# Mutating a nanobody against the FDX-ACB domain of phenylalanine–tRNA ligase

The target was the FDX-ACB domain of the phenylalanine–tRNA ligase beta subunit from *Syntrophus aciditrophicus*.

Target sequence: SRYPESSRDVAFVIDQDVEADGMLNIALNAREELLENVCIFDVYAGAGVPEGKKSLGLRFTYRSYSATLTDDEVSRVHSKIVQRIIDQTGARVR

Starting nanobody: QVQLQESGGGLVQAGGSLRLSCAASGSISSDNAMGWYRQAPGKQRELVAAINIEGDTIYANSVKGRFTISRDNAANTVYLQMNSLKPEDTAVYYCNVNIRAEEYKTDQYWGQGTQVTVSS

The two are predicted to dock like this:
């Protein structure tokens, strides 16, 4: 694409038995054209994370093929995707 | 800048093993996460495994028990030991590195990919 990408980083606190690939797939299966990829930027299960939980940092990369992305457009799509993850996994955003 | 080079792919029969390596060159801060993702033709790129600097790991459900991610922090190299390979594991495997550049910024890097083909 000739337009710059935009990214958002979110840390989720999830139960230890929630499958990480399942979380990434929830985002990808929303089939949002603006969402280019999702990857893990952090994995943590140490101090400050409740017993039986883990923290997973996800980076969401957004790209448009038609115009420079507006913050409002990315934020709307991003909020939908984050809410989809919360609804399907019970994740809490940190 | 960081450059990533994957190696270790190839053709293997089902049930076999391969070990992938990804060497990161350039200036890399200690606050980083490394991982492996794969993409089969006509499919979206999907997580295989990820590991942070402390050695905490996460695996895709489909590879748990068969694949092991590890890293050599002195060499800035991440490995994927793939055992009990199945035809479904056939894909291009990509190394990914996320480096914390500032308080809430991470720089993301991808390798060029290495082909893994598992035949029946």
């Amino acid at each position: 694409s000739r337009y710059p990408e935009s990214s958002r980083d979110v840390a989720f606190v999830i139960d230890q038995d929630v499958e990480a690939d399942g979380m990434l797939n929830i985002a990808l299966n929303a089939r949002e054209e603006l969402l280019e990829n999702v990857c893990i930027f952090d994995v943590y299960a140490g101090a400050g994370v409740p017993e039986g939980k883990k923290s997973l940092g996800l980076r969401f990369t957004y790209r448009s093929y038609s115009a420079t992305l507006t913050d409002d457009e990315v934020s709307r799509v991003h909020s939908k995707i984050v809410q989809r993850i919360i609804d399907q996994t019970g994740a809490r955003v940190r | 800048q960081v450059q990533l080079q994957e190696s270790g792919g190839g053709l293997v029969q089902a049930g076999g093993s391969l070990r992938l390596s990804c060497a990161a060159s350039g200036s890399i801060s200690s606050d980083n996460a490394m991982g492996w993702y794969r993409q089969a033709p006509g499919k979206q790129r999907e997580l295989v495994a990820a590991i942070n600097i402390e050695g905490d790991t996460i695996y895709a459900n489909s590879v748990k028990g068969r694949f092991t991610i590890s890293r050599d922090n002195a060499a800035n190299t991440v490995y994927l030991q793939m055992n009990s390979l199945k035809p479904e594991d056939t894909a291009v495997y990509y190394c990914n590195v996320n480096i914390r550049a500032e308080e809430y910024k991470t720089d993301q890097y991808w390798g060029q990919g290495t082909q893994v083909t598992v035949s029946s």

All structures and effects on binding here were computed predictions, plausible perhaps, but never measured.

## Round 1: A33S

The binder's Ala33, in CDR1, rested against target Phe41. With A33S made, binding was predicted to be poorer. No reliable pose emerged, and the starting design remained the current lead. A hydroxyl may have been unwelcome beside the aromatic ring.

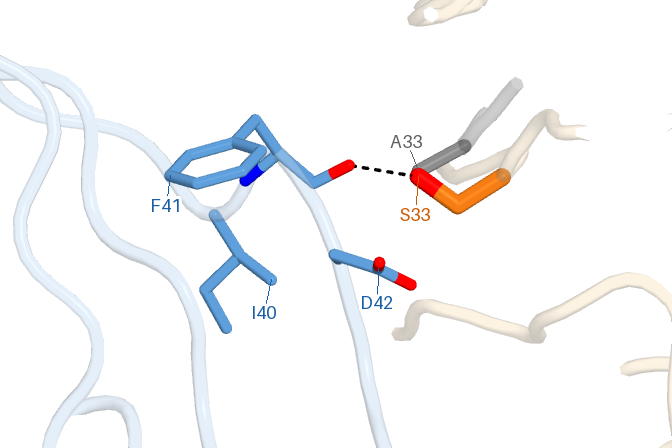
A33S beside target Ile40, Phe41 and Asp42, with the old side chain gray, the new one orange and target residues blue. Only one of the repeated predictions is pictured each time, with dashes for its possible hydrogen bonds; only those that persist from model to model count as bonds in the text.

## Round 2: N96Y

Asn96, in the binder's CDR3, only grazed target Cys39 and Ile40. Modelled against the target, N96Y showed a large loss in affinity. The variant could not be placed confidently, perhaps because the ring lacked room.

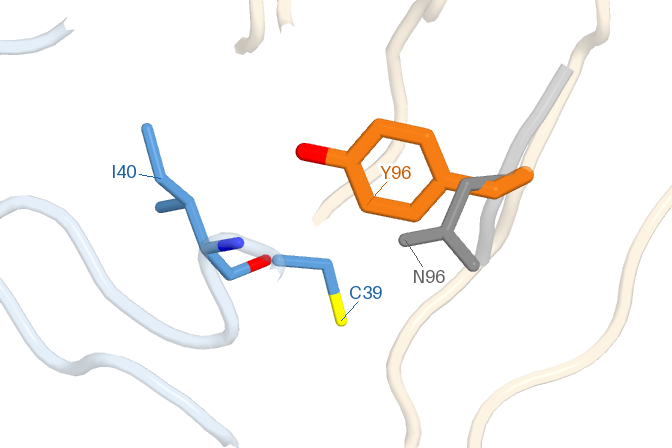
N96Y laid onto the earlier pose, near target Cys39 and Ile40.

## Round 3: A33Q

A33Q put a longer, polar side chain in place of the alanine touching target Phe41. With it included, the binder was expected to underperform the current lead. The pose was again uncertain. Together with serine, glutamine suggested that this spot preferred a small nonpolar group.

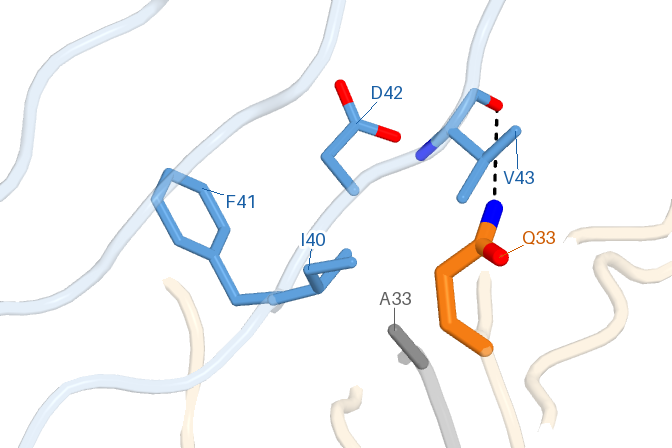
A33Q with target Ile40, Phe41, Asp42 and Val43.

## Round 4: D56E/N98E

The binder's Asp56, in CDR2, brushed target Val43 and Ala45, while its CDR3 Asn98 hydrogen-bonded to the target's Ile40 backbone and lay against Phe41. With D56E/N98E, the predicted association deteriorated sharply. No dependable pose resulted. A new carboxylate near target Asp42 may have been repelled, but neither mutation was tested alone.

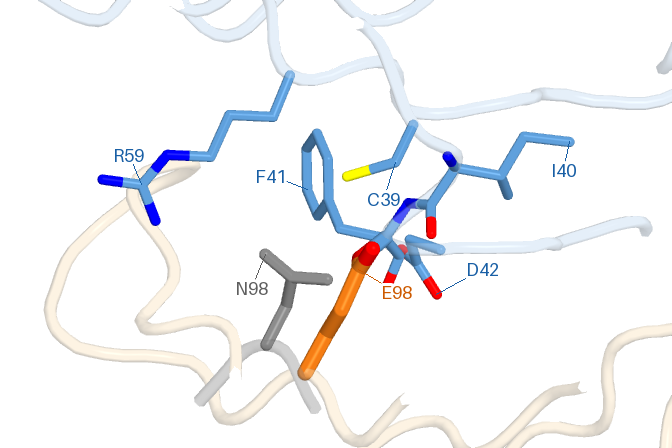
N98E with target Ile40, Phe41, Asp42 and Arg59.

## Round 5: A33K/D107Y

This pair replaced the binder's Ala33, against target Phe41, and its CDR3 Asp107, which scarcely reached target Arg59. Computed affinity fell far below that of the current lead, and the pose was unresolved. Lysine fitted the pattern of polar residues faring poorly at position 33, although tyrosine could also have contributed.

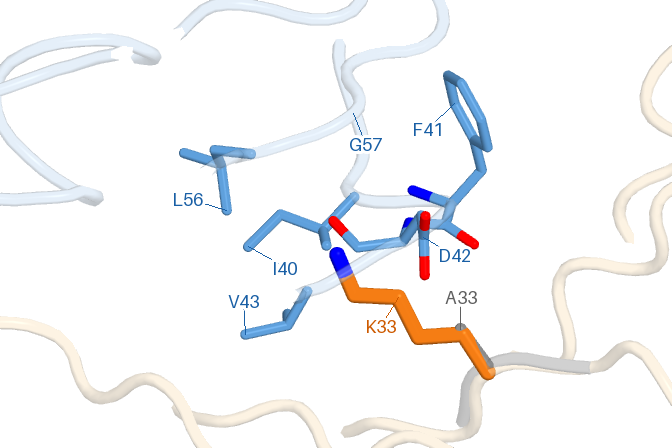
A33K laid onto the earlier pose, near target Ile40, Phe41, Asp42 and Val43.

## Round 6: A50V/I58V

In the binder's CDR2, Ala50 touched target Ile40, and Ile58 touched Ala20 on a target helix. With A50V/I58V made, binding was predicted to be far better, and this variant became the current lead. Val50 kept target Ile40 and added Val43, while Val58 shifted from target Ala20 to Val43. The pair probably fitted these hydrophobic strand residues more snugly.

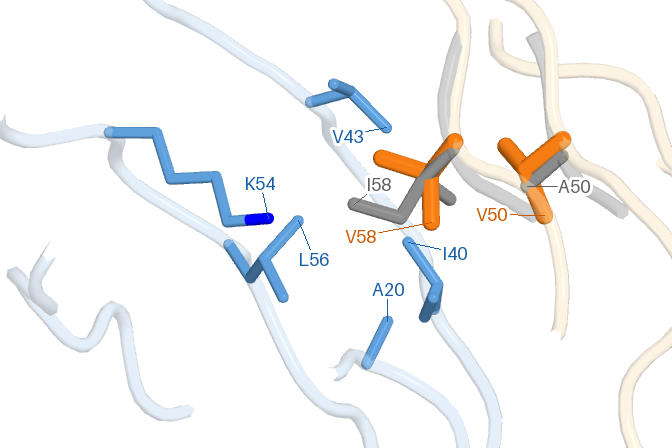
A50V/I58V with target Ala20, Ile40, Val43 and Leu56.

## Round 7: V50A

V50A reverted the valine lying against target Ile40 and Val43, leaving the binder's Val58 in place. The variant showed a predicted loss in affinity. Ala50 reached only Ile40, although Val58 picked up target Ala20. This isolated a contribution from Val50, whose extra methyl groups likely filled space beside Val43.

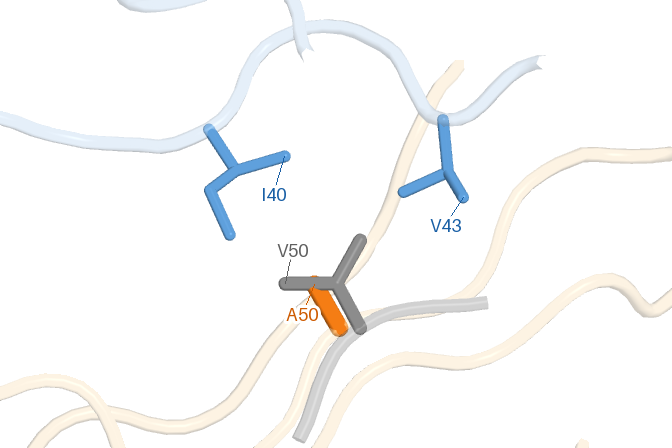
V50A with target Ile40 and Val43.

## Round 8: V58T

The binder's Val58 sat against target Val43, and V58T exchanged one of its methyls for a hydroxyl. Carrying it, the binder was expected to trail the current lead. Thr58 touched target Ala20, Val43 and Leu56, but these nonpolar neighbours probably offered the hydroxyl little in return for shedding water.

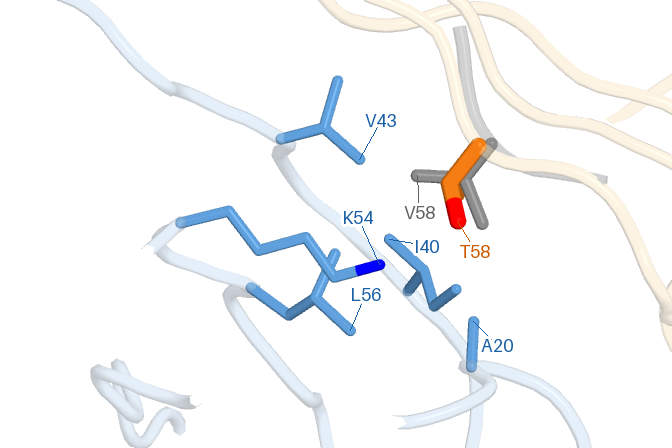
V58T with target Ala20, Val43 and Leu56.

## Round 9: Y59S

Tyr59, in the binder's CDR2, made only glancing contact with target Asp21. With Y59S, the modelled association seemed to hold, but the mutation was not kept. Ser59 had no persistent target contact, suggesting that this side chain mattered little. Elsewhere, the binder's Val58 gained target Ala20, and its Arg100 lost a salt bridge to target Asp42.

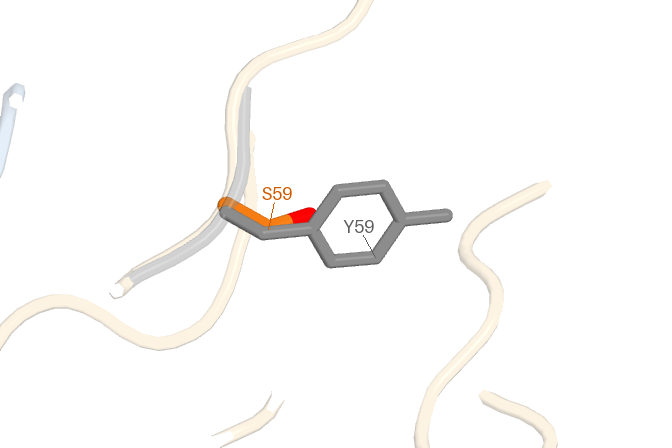
Y59S, with no target residue near enough to draw.

## Round 10: N98Y

The binder's Asn98 lay against target Phe41 and hydrogen-bonded to the target's Arg59 and Ile40 backbone. With N98Y, predicted affinity decreased relative to the current lead. Tyr98 touched the same residues without those hydrogen bonds, so the ring may have been a poor exchange for a compact amide. The binder's Asn52 also gained packing against target Val43, while its Asn61 lost a hydrogen bond to target Glu19.

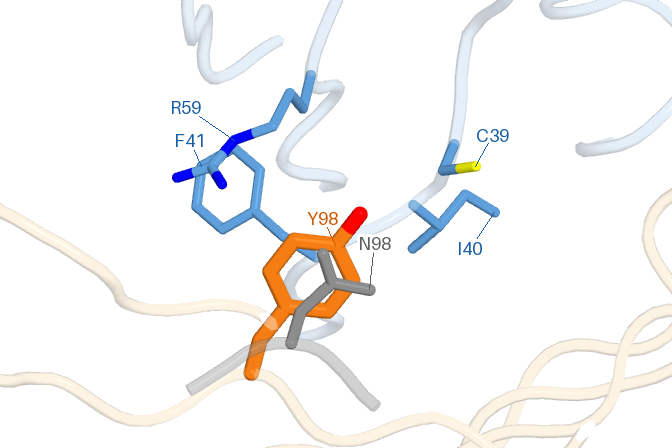
N98Y with target Cys39, Ile40, Phe41 and Arg59.

## Round 11: N96W/N98I

Two binder asparagines changed: Asn96, at the edge of target Cys39 and Ile40, and Asn98, engaging target Ile40, Phe41 and Arg59. With N96W/N98I made, binding was predicted to be much poorer. No trustworthy pose remained. Crowding at 96, loss of the amide at 98, or both could have been responsible.

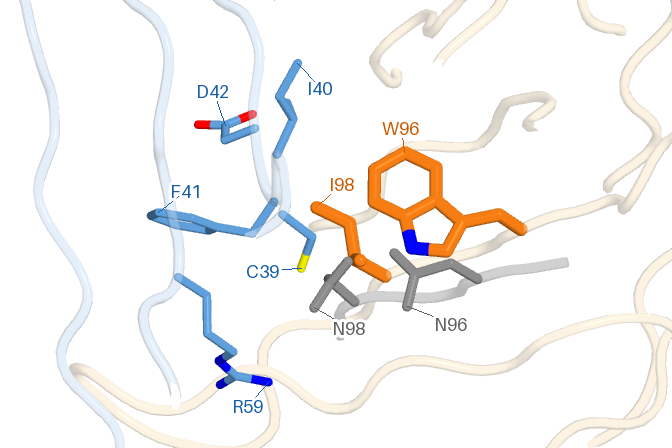
N96W/N98I with target Cys39, Ile40, Phe41 and Arg59.

## Round 12: D56Y

The binder's Asp56 only skimmed target Val43. Modelled against the target, D56Y gave a gain in affinity and joined the current lead. Tyr56 lay across target Val43, Tyr44 and Ala45, probably covering surface that the short, charged aspartate had left unused. The binder's Asn52 and Val58 gained packing against target Val43 and Ala20, respectively, while its Asn61 lost the hydrogen bond to target Glu19.

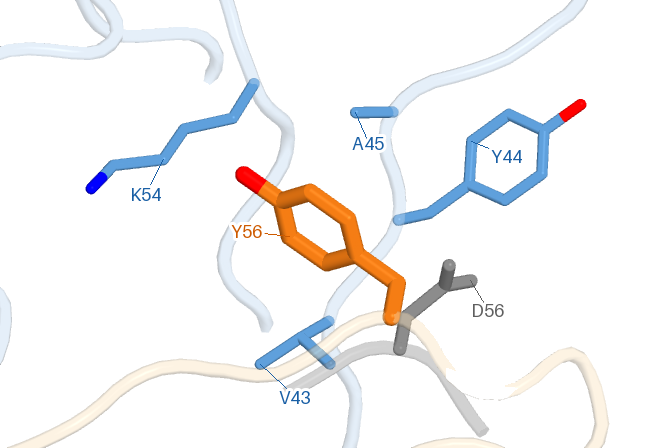
D56Y with target Val43, Tyr44, Ala45 and Lys54.

## Round 13: V50L/T106Y

The binder's Val50 contacted target Ile40 and Val43. Its CDR3 Thr106 touched target Phe41 and made a backbone hydrogen bond to target Arg59. With V50L/T106Y included, the binder was expected to underperform the current lead.

Tyr106 preserved the threonine's contacts, whereas Leu50 met target Ile40, Phe41 and Asp42 and left Val43. The binder's Tyr56 gained target Gly46, but its framework Leu47 lost target Ala20, Asp21 and Leu24. Added bulk at either site may have tilted the binder off that helix.

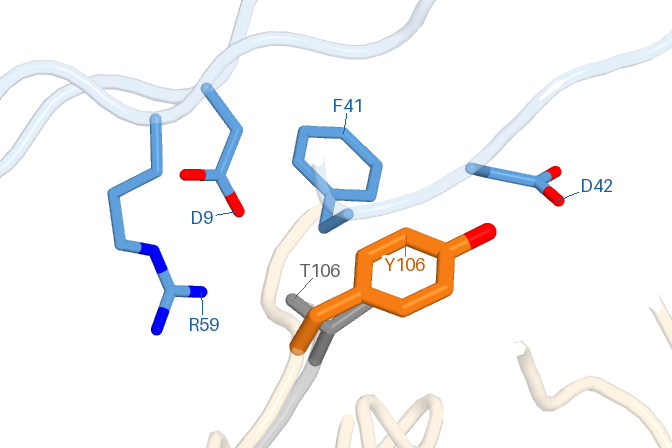
T106Y with target Asp9, Phe41, Asp42 and Arg59.

## Round 14: Q108I

Gln108, in the binder's CDR3, leaned on target Arg59. With Q108I, the predicted association improved, and the mutation was carried forward. Ile108 still met Arg59, perhaps suiting the aliphatic part of its side chain better. The binder's Tyr56 also reached target Lys54, while its Asn98 lost the hydrogen bond to the target's Ile40 backbone.

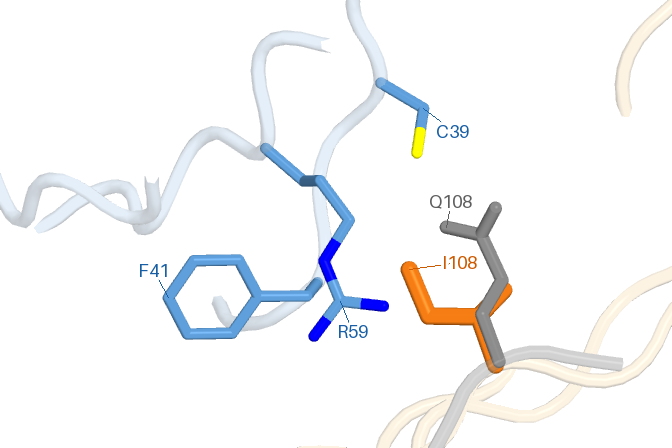
Q108I with target Cys39, Phe41 and Arg59.

## Round 15: I108V

I108V trimmed one carbon from the isoleucine against target Arg59. Computed affinity decreased relative to the current lead. Val108 still touched Arg59, and the binder's Asn98 regained its bond to target Ile40, so the contacts did not explain the loss. Isoleucine may simply have buried more surface.

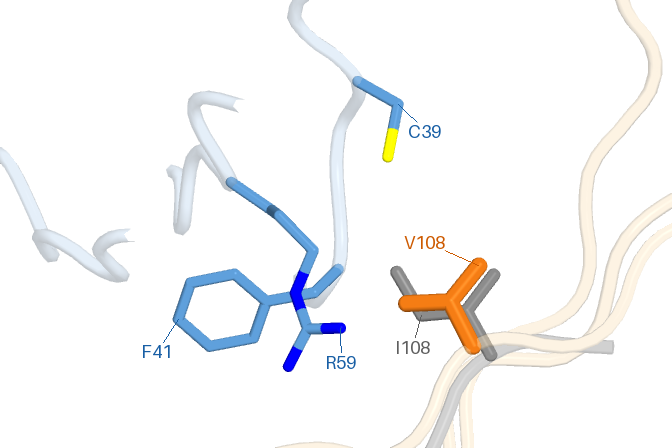
I108V with target Cys39, Phe41 and Arg59.

## Round 16: V58I/N98R

The binder's Val58 bridged target Ala20 and Val43, and its Asn98 rested on target Phe41. With V58I/N98R made, binding was predicted to be far poorer, and no reliable pose was found. Arginine might have been repelled by target Arg59, but its effect could not be separated from that of isoleucine.

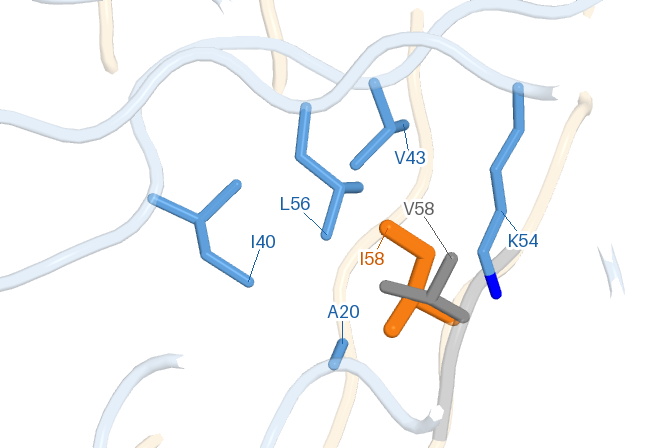
V58I laid onto the earlier pose, near target Ala20, Val43 and Leu56.

## Round 17: N52R/V58P

Asn52, in the binder's CDR2, touched target Val43 and hydrogen-bonded to its backbone, while Val58 met target Ala20 and Val43. Variant N52R/V58P showed a large predicted loss in affinity.

Arg52 kept the hydrogen bond and traded the packing for a salt bridge to target Asp42, and Pro58 kept the valine's partners. The binder's Tyr56 gained a hydrogen bond to the target's Ser55 backbone, while its Asn61 lost packing against target Glu19. These contacts hardly explained so large a drop. Proline may have strained the binder's backbone, or arginine may have been costly to bury.

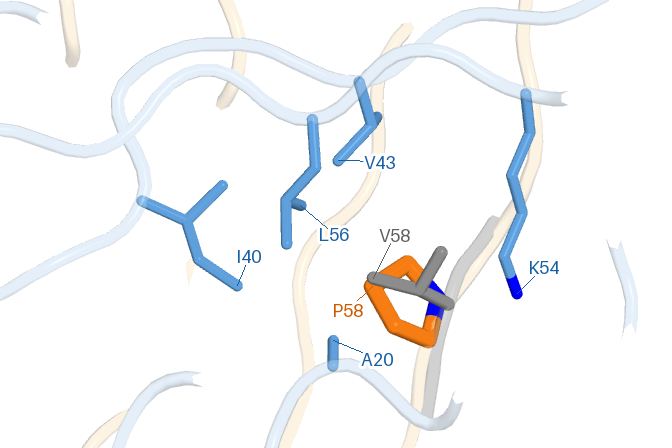
V58P with target Ala20, Val43 and Leu56.

## Round 18: V50T

V50T placed a similarly shaped, polar residue where valine met target Ile40 and Val43. With it included, the binder was expected to fall far behind the current lead. Thr50 only grazed those residues, and the binder's Val58 lost target Ala20. A hydroxyl probably suited this hydrophobic patch poorly.

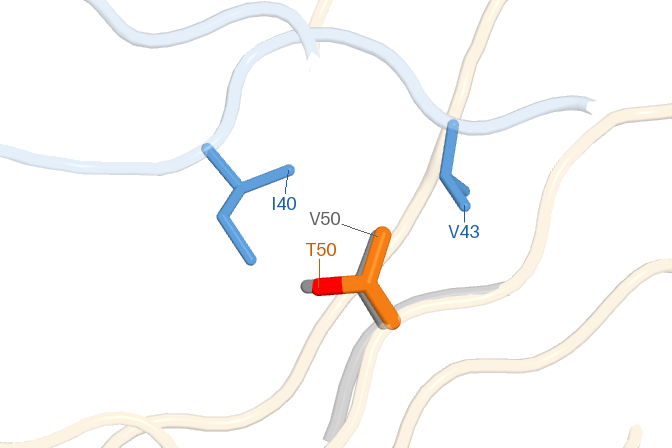
V50T with target Ile40 and Val43.

## The design carrying A50V/D56Y/I58V/Q108I

The best design combined the mutations from rounds 6, 12 and 14. It was predicted to bind far better than the starting nanobody, with a confidently modelled interface.

Final sequence: QVQLQESGGGLVQAGGSLRLSCAASGSISSDNAMGWYRQAPGKQRELVAVINIEGYTVYANSVKGRFTISRDNAANTVYLQMNSLKPEDTAVYYCNVNIRAEEYKTDIYWGQGTQVTVSS

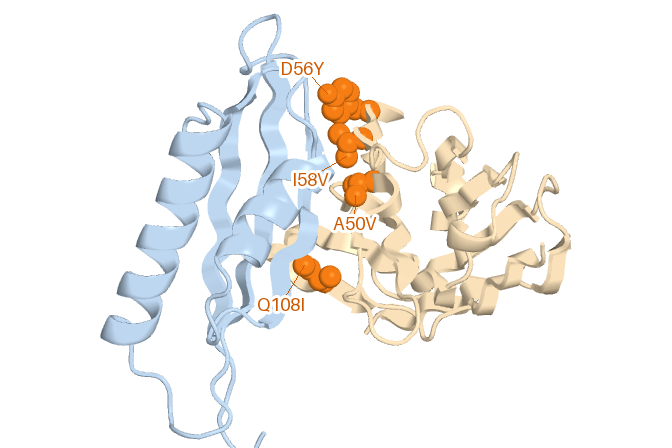
The whole complex, with the target pale blue, the binder pale orange and the A50V/D56Y/I58V/Q108I side chains as orange spheres.

## What the predictions favored

The predictions favored closely fitted nonpolar side chains over target Ile40 and Val43. At binder position 50, valine beat both the smaller alanine and the polar threonine, and at 58 it again beat threonine. Tyrosine at 56 extended coverage to target Tyr44, Ala45 and Lys54. Against target Arg59, isoleucine at 108 was preferred to glutamine or valine.

The binder's unmutated framework also carried much of the modelled interface. Tyr37 and Trp110 met target Cys39, Leu47 spanned target Ile40 and the Ala20 helix, and Ala60 and Asn61 engaged target Asp21. Hydrogen bonds tied the binder's Tyr37 and Asn52 to the target's backbone, and its Thr106 backbone to target Arg59.

Near target Cys39 to Phe41, the predictions favored keeping the binder's compact Ala33, Asn96 and Asn98. They disfavored polar replacements at 33, large rings at 96 or 98, and hydroxyls at 50 or 58. Charges at 98, leucine at 50 and proline at 58 were also suspect, although each appeared only alongside another mutation.